Side-chain replacements in a minibinder against a Bacteroidales transposase zinc-ribbon domain protein

The starting design is a helical minibinder of 73 residues that lies against its target, a transposase zinc-ribbon domain protein from Bacteroidales, through its second and third helices and the loop between them. All structures here are models, and every gain, loss or retention of binding is computed rather than measured.

Target sequence: MKIPFSYQTFSALLPDETRAIAYYTEWHSTYCPDCNIRLIRPLRRRNPLLLRCPQCGKTVSVFTGTVLQGTRTDLRYWLYTGMLFYFCKNHFPQFQLPHLLSIKSIKQEVGATSDQTMHRIYTTLRRLFESTDEDDIDFRDLIFRPLYLHAQQLRPFSLTYTGLIVH

Starting design: MSEEVRRMQEEITRMIEELSRLAEEEESKKFLEGIRQSFEAHPYDEMVLAVIIQLLEQLRKKIEKEARRRRRQ

Structure prediction before any mutation:
């Protein structure tokens, strides 16, 4: 299947990893595992991925307890792939994701160099989107639905750079 | 409704009718029915229609390969 939404157009929404992290932390709340309080203060201003608990001093990743835990890959690859999966599940629910989107096509589209990296992203997100666990459903709706809805407004007619929308 | 969307709807309708007549294997019939369901749910969504056209082209190639295989047997 041809990719329904280009990575270039997605990059207009989130032009670098700093913006992607800001998006993620705006939507996802991180809690201290020991104190169960919401964490908002970065450990260091230059590393917004690590938060410090003001009560116990523990350092907590914004990815802790999520499918993103331990990733070193550009967050935009995760967000783009998840947005595409949200599109497919919303419009083609009767199809399995591998019938609609291949790892190879996504890898080529984002310009990734590692098959292993894209395989991990793809298989992890596929499990997330196939899950019936309410926490997984909440996470994917929280993180990927706003991107999907925003991208809908930038769809083919917002892709006028090709000259197709002159009507 | 845009002229491009109308053109895509007409093309999709023609391809579904053609492939309905040509599909013999149950897997191909189920695939076509899935495409029809997405089309009926999103008839004005140009991006969805573009994907549907691509899926129909894939299915046509699969059906043609099935037909060639039957002729060789």

On binder helix 3, M47, V48, V51, I52 and L55 cover a largely nonpolar target surface formed by M1, P4, F5, F87, F92 and L100, while binder Q54 hydrogen-bonds to the backbone of target K2. On helix 2, binder F31 rests against target F95, and binder G34 and S38 hydrogen-bond to target Q94. Binder S38 and H42 also bond to target H91, and binder D45 forms a salt bridge with target R155. Every replacement is in the binder, and each variant is built on and compared with the working design, the best so far.

With M47E/V48I, computed binding goes down sharply. The variant has no reliable pose, so its contacts cannot be read. M47 lies against target P4, F5, F87 and R155, and V48 against F87, H91 and F92. Burying a carboxylate among these rings would probably be costly even with an arginine nearby, and isoleucine may add crowding.

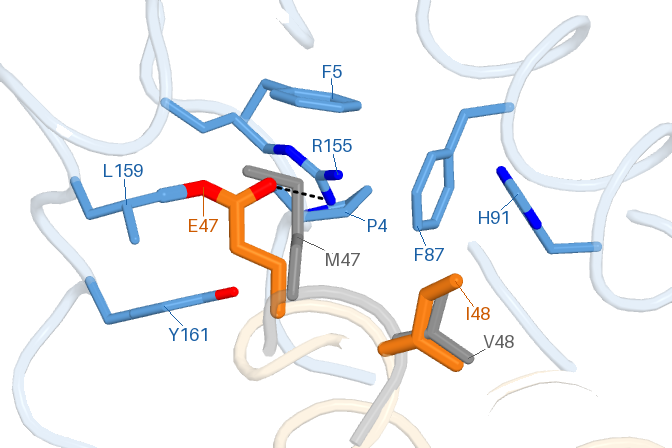
M47E/V48I near target F5, F87, H91 and R155, with old side chains in gray, new ones in orange and target residues in blue. Each close-up shows one of several predicted models, with close polar atoms joined by dashes; the description keeps to bonds found in a majority of the models.

The modelled interface improves with G34A/Q54N, and this variant becomes the working design. The shorter amide at 54 keeps the bond to the target K2 backbone, adds one to the L100 backbone and meets M1. The pose shifts, bringing binder A50 and V51 against target P4, and V51 against L100. Helix 2 gives up its hydrogen bonds to target Q94 and H91, as does binder H42 to H91, and A34 only grazes Q94 and F95. Closer seating of helix 3 may outweigh these losses.

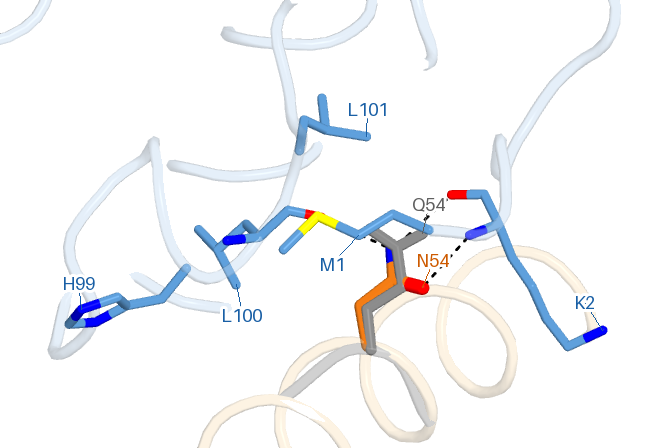
Q54N near target M1, K2 and L100, with the old binder superposed on the new pose.

F31M/A50L is expected to reduce affinity. M31 still meets target F95, and L50 touches K2 and P4 as alanine did, but binder I53 leaves target K2 and N54 loses its bond to L100. The larger leucine may hold helix 3 away, or flexible methionine may be a poorer partner for F95 than a ring.

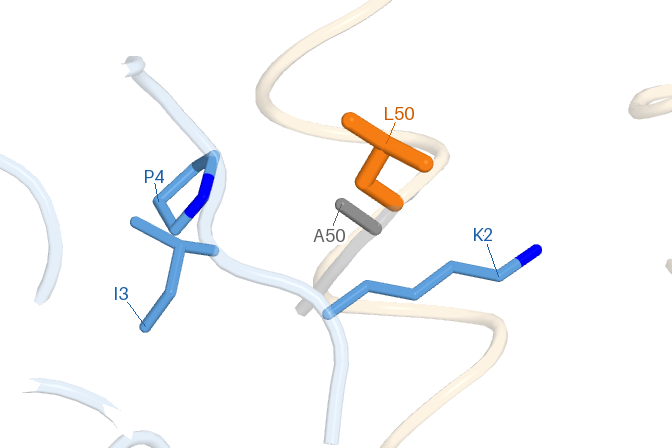
A50L beside target K2, I3 and P4.

M47L/V51F is computed to be unfavorable. L47 keeps target F5 and F87 and trades P4 for R155, while F51 adds F87 to the P4, F92 and L100 contacts of valine. The pose moves, returning binder S38 and H42 to target H91 but separating binder A50, I53 and N54 from target P4, K2 and M1, respectively. These exchanges alone do not clearly explain the decline.

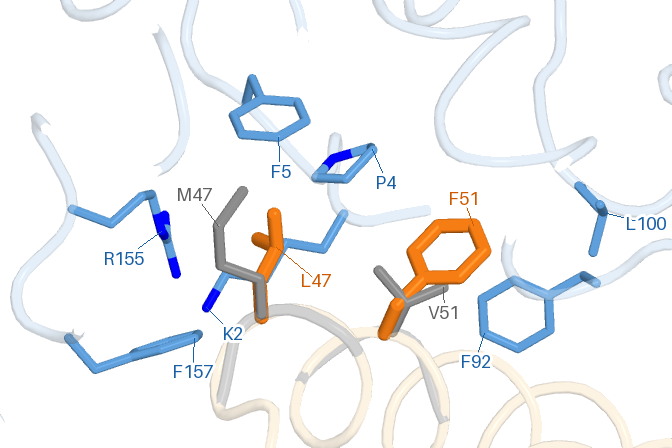
V51F and M47L near target P4, F5, F92 and R155, with the old binder superposed on the new pose.

With A34G/M47L/V51F, computed binding goes up markedly, and the working design now carries M47L/V51F/Q54N relative to the start. F51 spans target P4, F87, F92, L100 and L101, and L47 lies against F5, F87 and R155. The same contacts with the target's N-terminus are lost as before, but the backbone of binder G34 bonds to target Q94 again, S38 bonds to H91 and Q94, and H42 bonds to H91. This variant differs from the preceding one only at 34, so glycine makes the difference in this setting. The absence of a methyl group probably lets helix 2 approach Q94 while the large ring settles in.

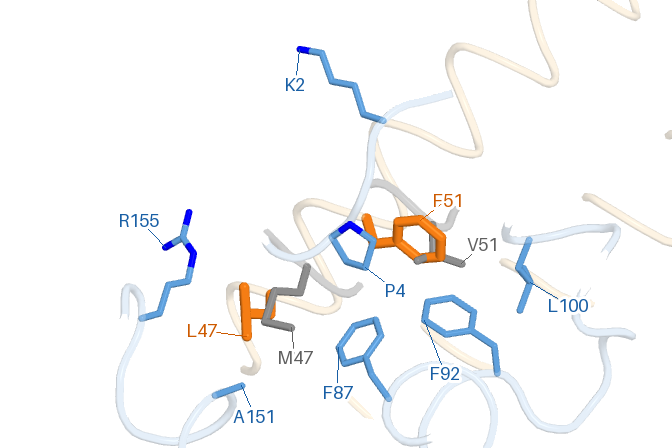
V51F and M47L among target P4, F87, F92, L100 and R155.

The modelled interface deteriorates severely with F51L/L55V, and no dependable pose emerges. Both side chains shrink over target F92 and L100, which plausibly leaves this nonpolar patch underfilled. Valine also favors helices less than leucine does.

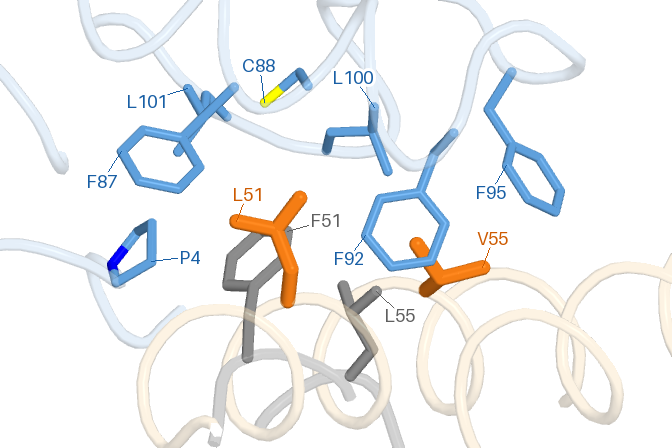
F51L/L55V near target F87, F92, L100 and L101.

A large drop in computed binding follows S38F/L47Q/F51W, again without a trustworthy pose. Phenylalanine removes the hydroxyl that bonds to target H91 and Q94, glutamine puts a polar group beside F5 and F87, and tryptophan may overfill the space at 51. Any of these could be responsible.

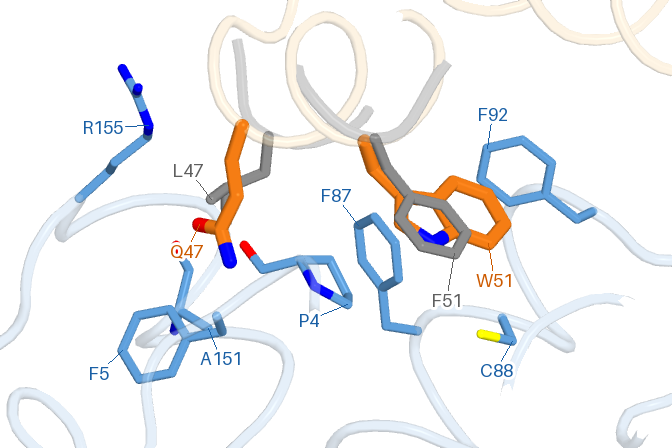
F51W and L47Q near target P4, F5, F87 and F92, with the variant superposed on the earlier design's pose.

F31M/V48I/L55K is expected to reduce affinity greatly. Its placement is uncertain, but lysine would bring a charge to the spot where L55 covers target F92 and L100. F31M and V48I have each appeared in another unfavorable variant, so the lysine cannot be singled out.

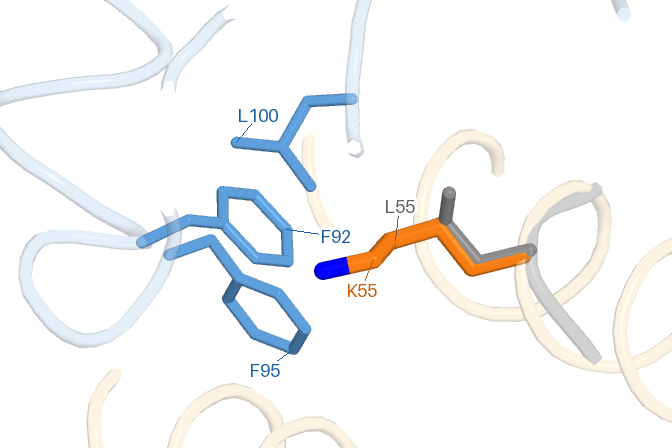
L55K near target F92, F95 and L100, with the variant superposed on the earlier design's pose.

Computed binding falls steeply with F51L/I52L. L52 touches target F92 as isoleucine did. L51 retains P4, F87 and F92 but reaches toward M1 and K2 in place of L100 and L101, and binder V48 loses target F87. This suggests that contacts at the target's N-terminus are a poor substitute for filling the space beside its two leucines.

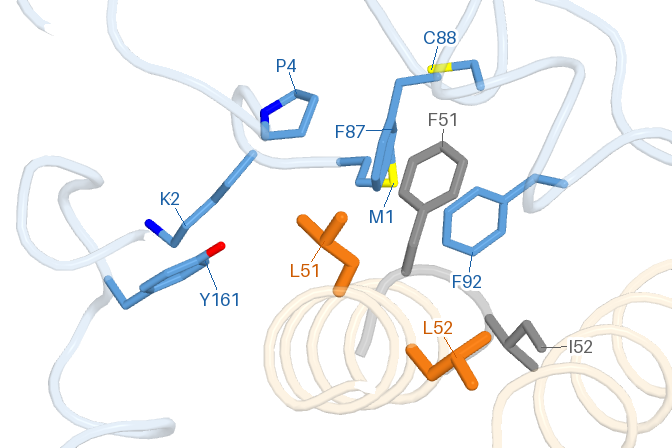
F51L/I52L among target M1, K2, P4, F87 and F92.

S38Y/H42F/Q58E is computed to be strongly unfavorable and yields no credible pose. Q58 only brushes target M1, whereas S38 and H42 supply the hydrogen bonds to target H91. A bulky tyrosine is unlikely to fit where serine sits close to the target backbone, although that replacement is not tested alone.

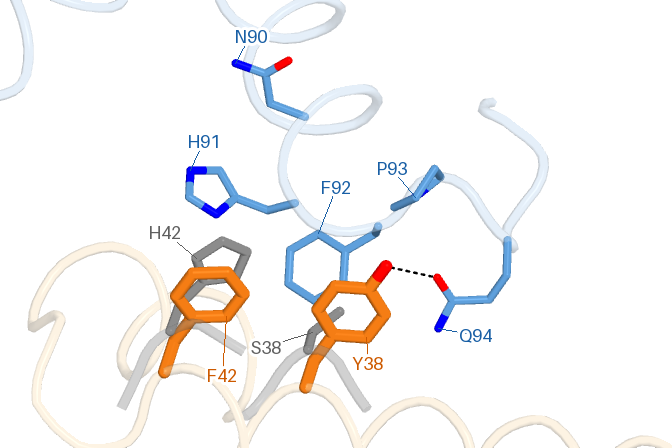
S38Y and H42F beside target H91, F92 and Q94.

With L47F/F51V/N54Q, the modelled interface deteriorates substantially. F47 keeps target F87 and exchanges F5 and R155 for P4, Q152 and F157, and Q54 gains a bond to the K2 backbone. V51, however, touches only F87 and F92. A ring at 47 apparently does not make up for the one removed from 51.

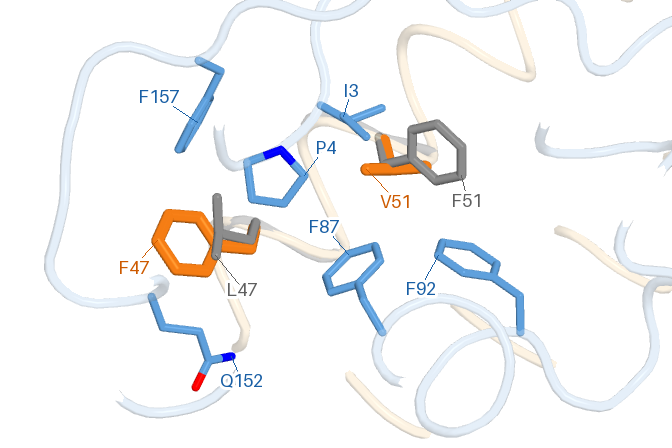
F51V and L47F near target P4, F87, F92 and F157, with the old binder superposed on the new pose.

E46D/F51Y sends computed binding far down. Binder position 46 is marginal, grazing target R155 before and L154 after. Y51 keeps P4, F87 and F92 and bonds to the L100 backbone, but no longer packs against L100 or L101. The hydroxyl probably costs more in burial and lost packing than its hydrogen bond returns.

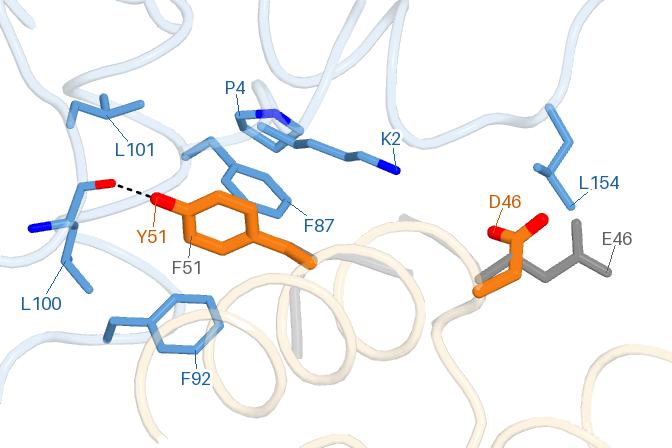
F51Y and E46D with target F87, F92, L100, L101 and L154.

L47M/F51I is expected to lower affinity considerably. M47 adds target P4, and I51 still reaches L100 and L101 while exchanging F87 for C88. Helix 3 picks up further contacts with target M1, K2 and F95, but binder S38 loses its bond to target H91 and H42 leaves that residue altogether. The branched side chain may seat the binder in a way that sacrifices the polar edge.

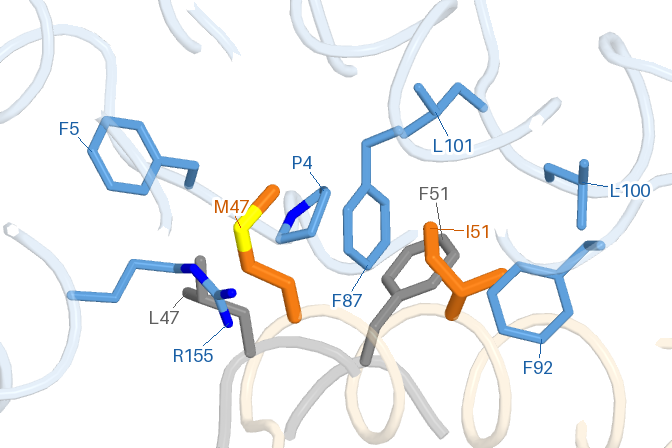
F51I and L47M among target P4, F5, F87, F92 and L100.

The modelled interface also deteriorates heavily with S38P/L47Q/F51V. P38 touches target F92 but forms neither of the serine's hydrogen bonds, and it may distort helix 2. Q47 lies against the nonpolar P4, F5 and F87, and V51 gives up F87 and L101. New contacts with target M1 and K2 do not appear to compensate.

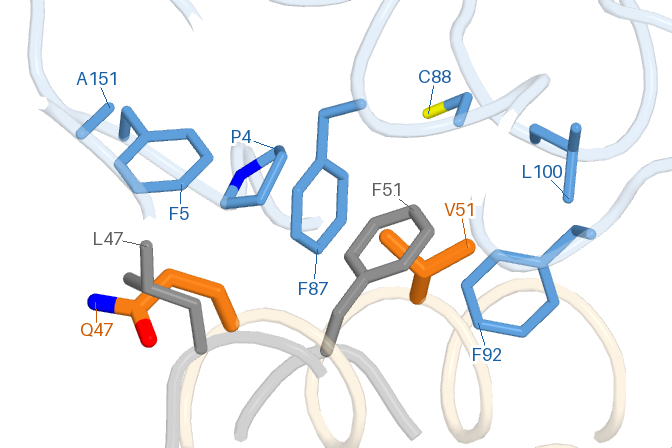
F51V and L47Q near target P4, F5, F87 and L100.

With H42N/L47Y/I52M, computed binding goes down. N42 keeps a hydrogen bond to target H91 without the packing of histidine, and M52 still meets F92. Y47 retains F5 and F87, trades R155 for Q152 and P156, and bonds to the A151 backbone. The contacts offer no clear cause for the loss.

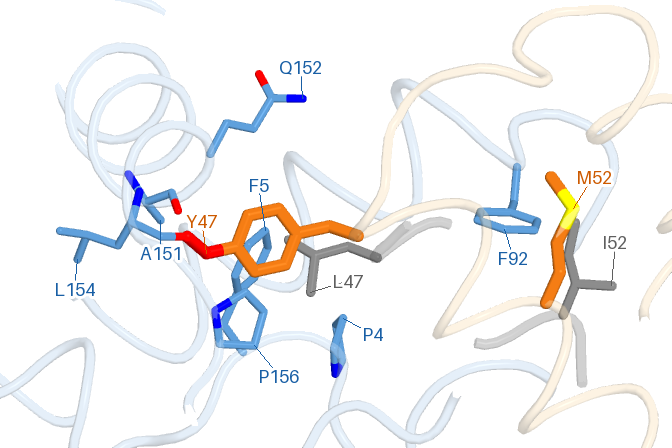
L47Y and I52M with target F5, F92, A151, Q152 and P156.

E40A/H42F/Y44D leaves computed binding essentially unchanged, and the working design is retained. Binder positions 40 and 44 make no persistent target contact before or after. F42 lies against target H91 without a hydrogen bond, suggesting that a ring can suffice here and that H42F was not the main problem in S38Y/H42F/Q58E.

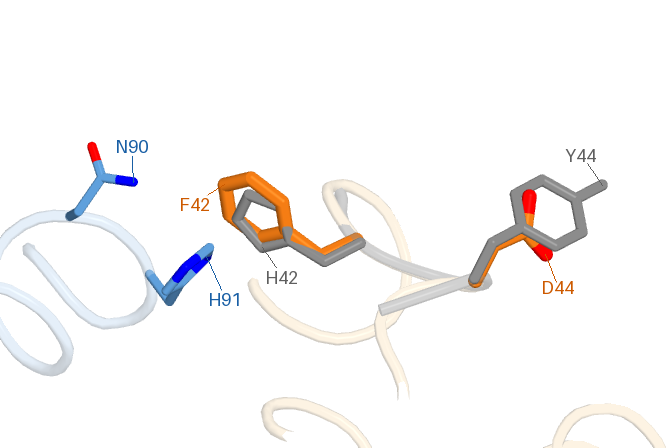
H42F and Y44D, shown with target N90 and H91.

G34H/Q37N/F51V is computed to be highly unfavorable, with no reliable pose. Q37 only skims target Q94, but histidine at 34 adds bulk where the binder backbone approaches that residue, and valine removes the ring at 51. Crowding at one site and a gap at the other are both plausible.

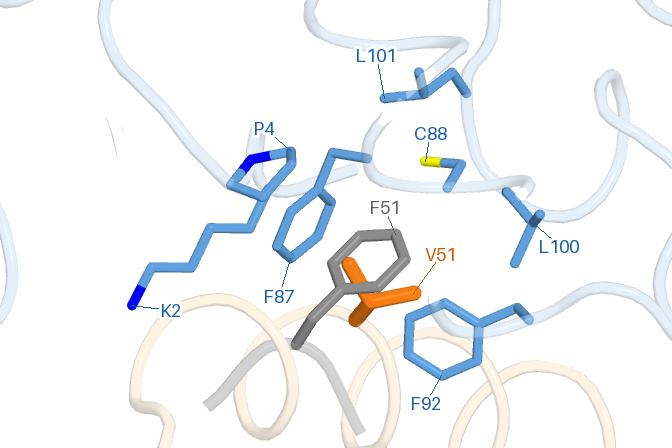
F51V near target P4, F87, F92, L100 and L101.

The best design overall is M47L/V51F/Q54N, with the original glycine at 34. Its interface is modelled with confidence, and its predicted binding is far better than that of the start.

Final design: MSEEVRRMQEEITRMIEELSRLAEEEESKKFLEGIRQSFEAHPYDELVLAFIINLLEQLRKKIEKEARRRRRQ

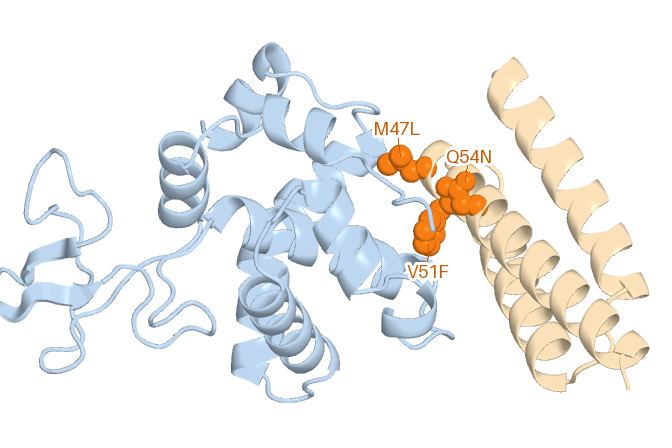
The final complex, with the target in pale blue, the binder in pale orange and side chains that differ from the start as orange spheres.

The predictions favor a binder that fills the target's nonpolar patch while keeping the neighboring hydrogen bonds. At the center, they favor phenylalanine at binder position 51, against target P4, F87, F92, L100 and L101. Every variant that replaces it with an aliphatic residue, tyrosine or tryptophan has much lower computed binding, although each carries other replacements too. Around it, the favored design has medium-sized nonpolar side chains at 47, 48, 52 and 55, covering target F5, F87, F92 and L100, with F31 against target F95 and N54 against target K2.

At the polar edge, the predictions favor glycine at binder position 34 when F51 is present, a small hydrogen-bonding serine at 38 for target H91 and Q94, and a ring at 42, either histidine or apparently phenylalanine. Binder positions 40 and 44 seem tolerant. With the caution that these changes were made in combination, the models argue against charged or polar groups at 47 and 55, bulk at 34, 38 and 50, proline at 38, and contacts with the target's N-terminus gained at the expense of the central packing.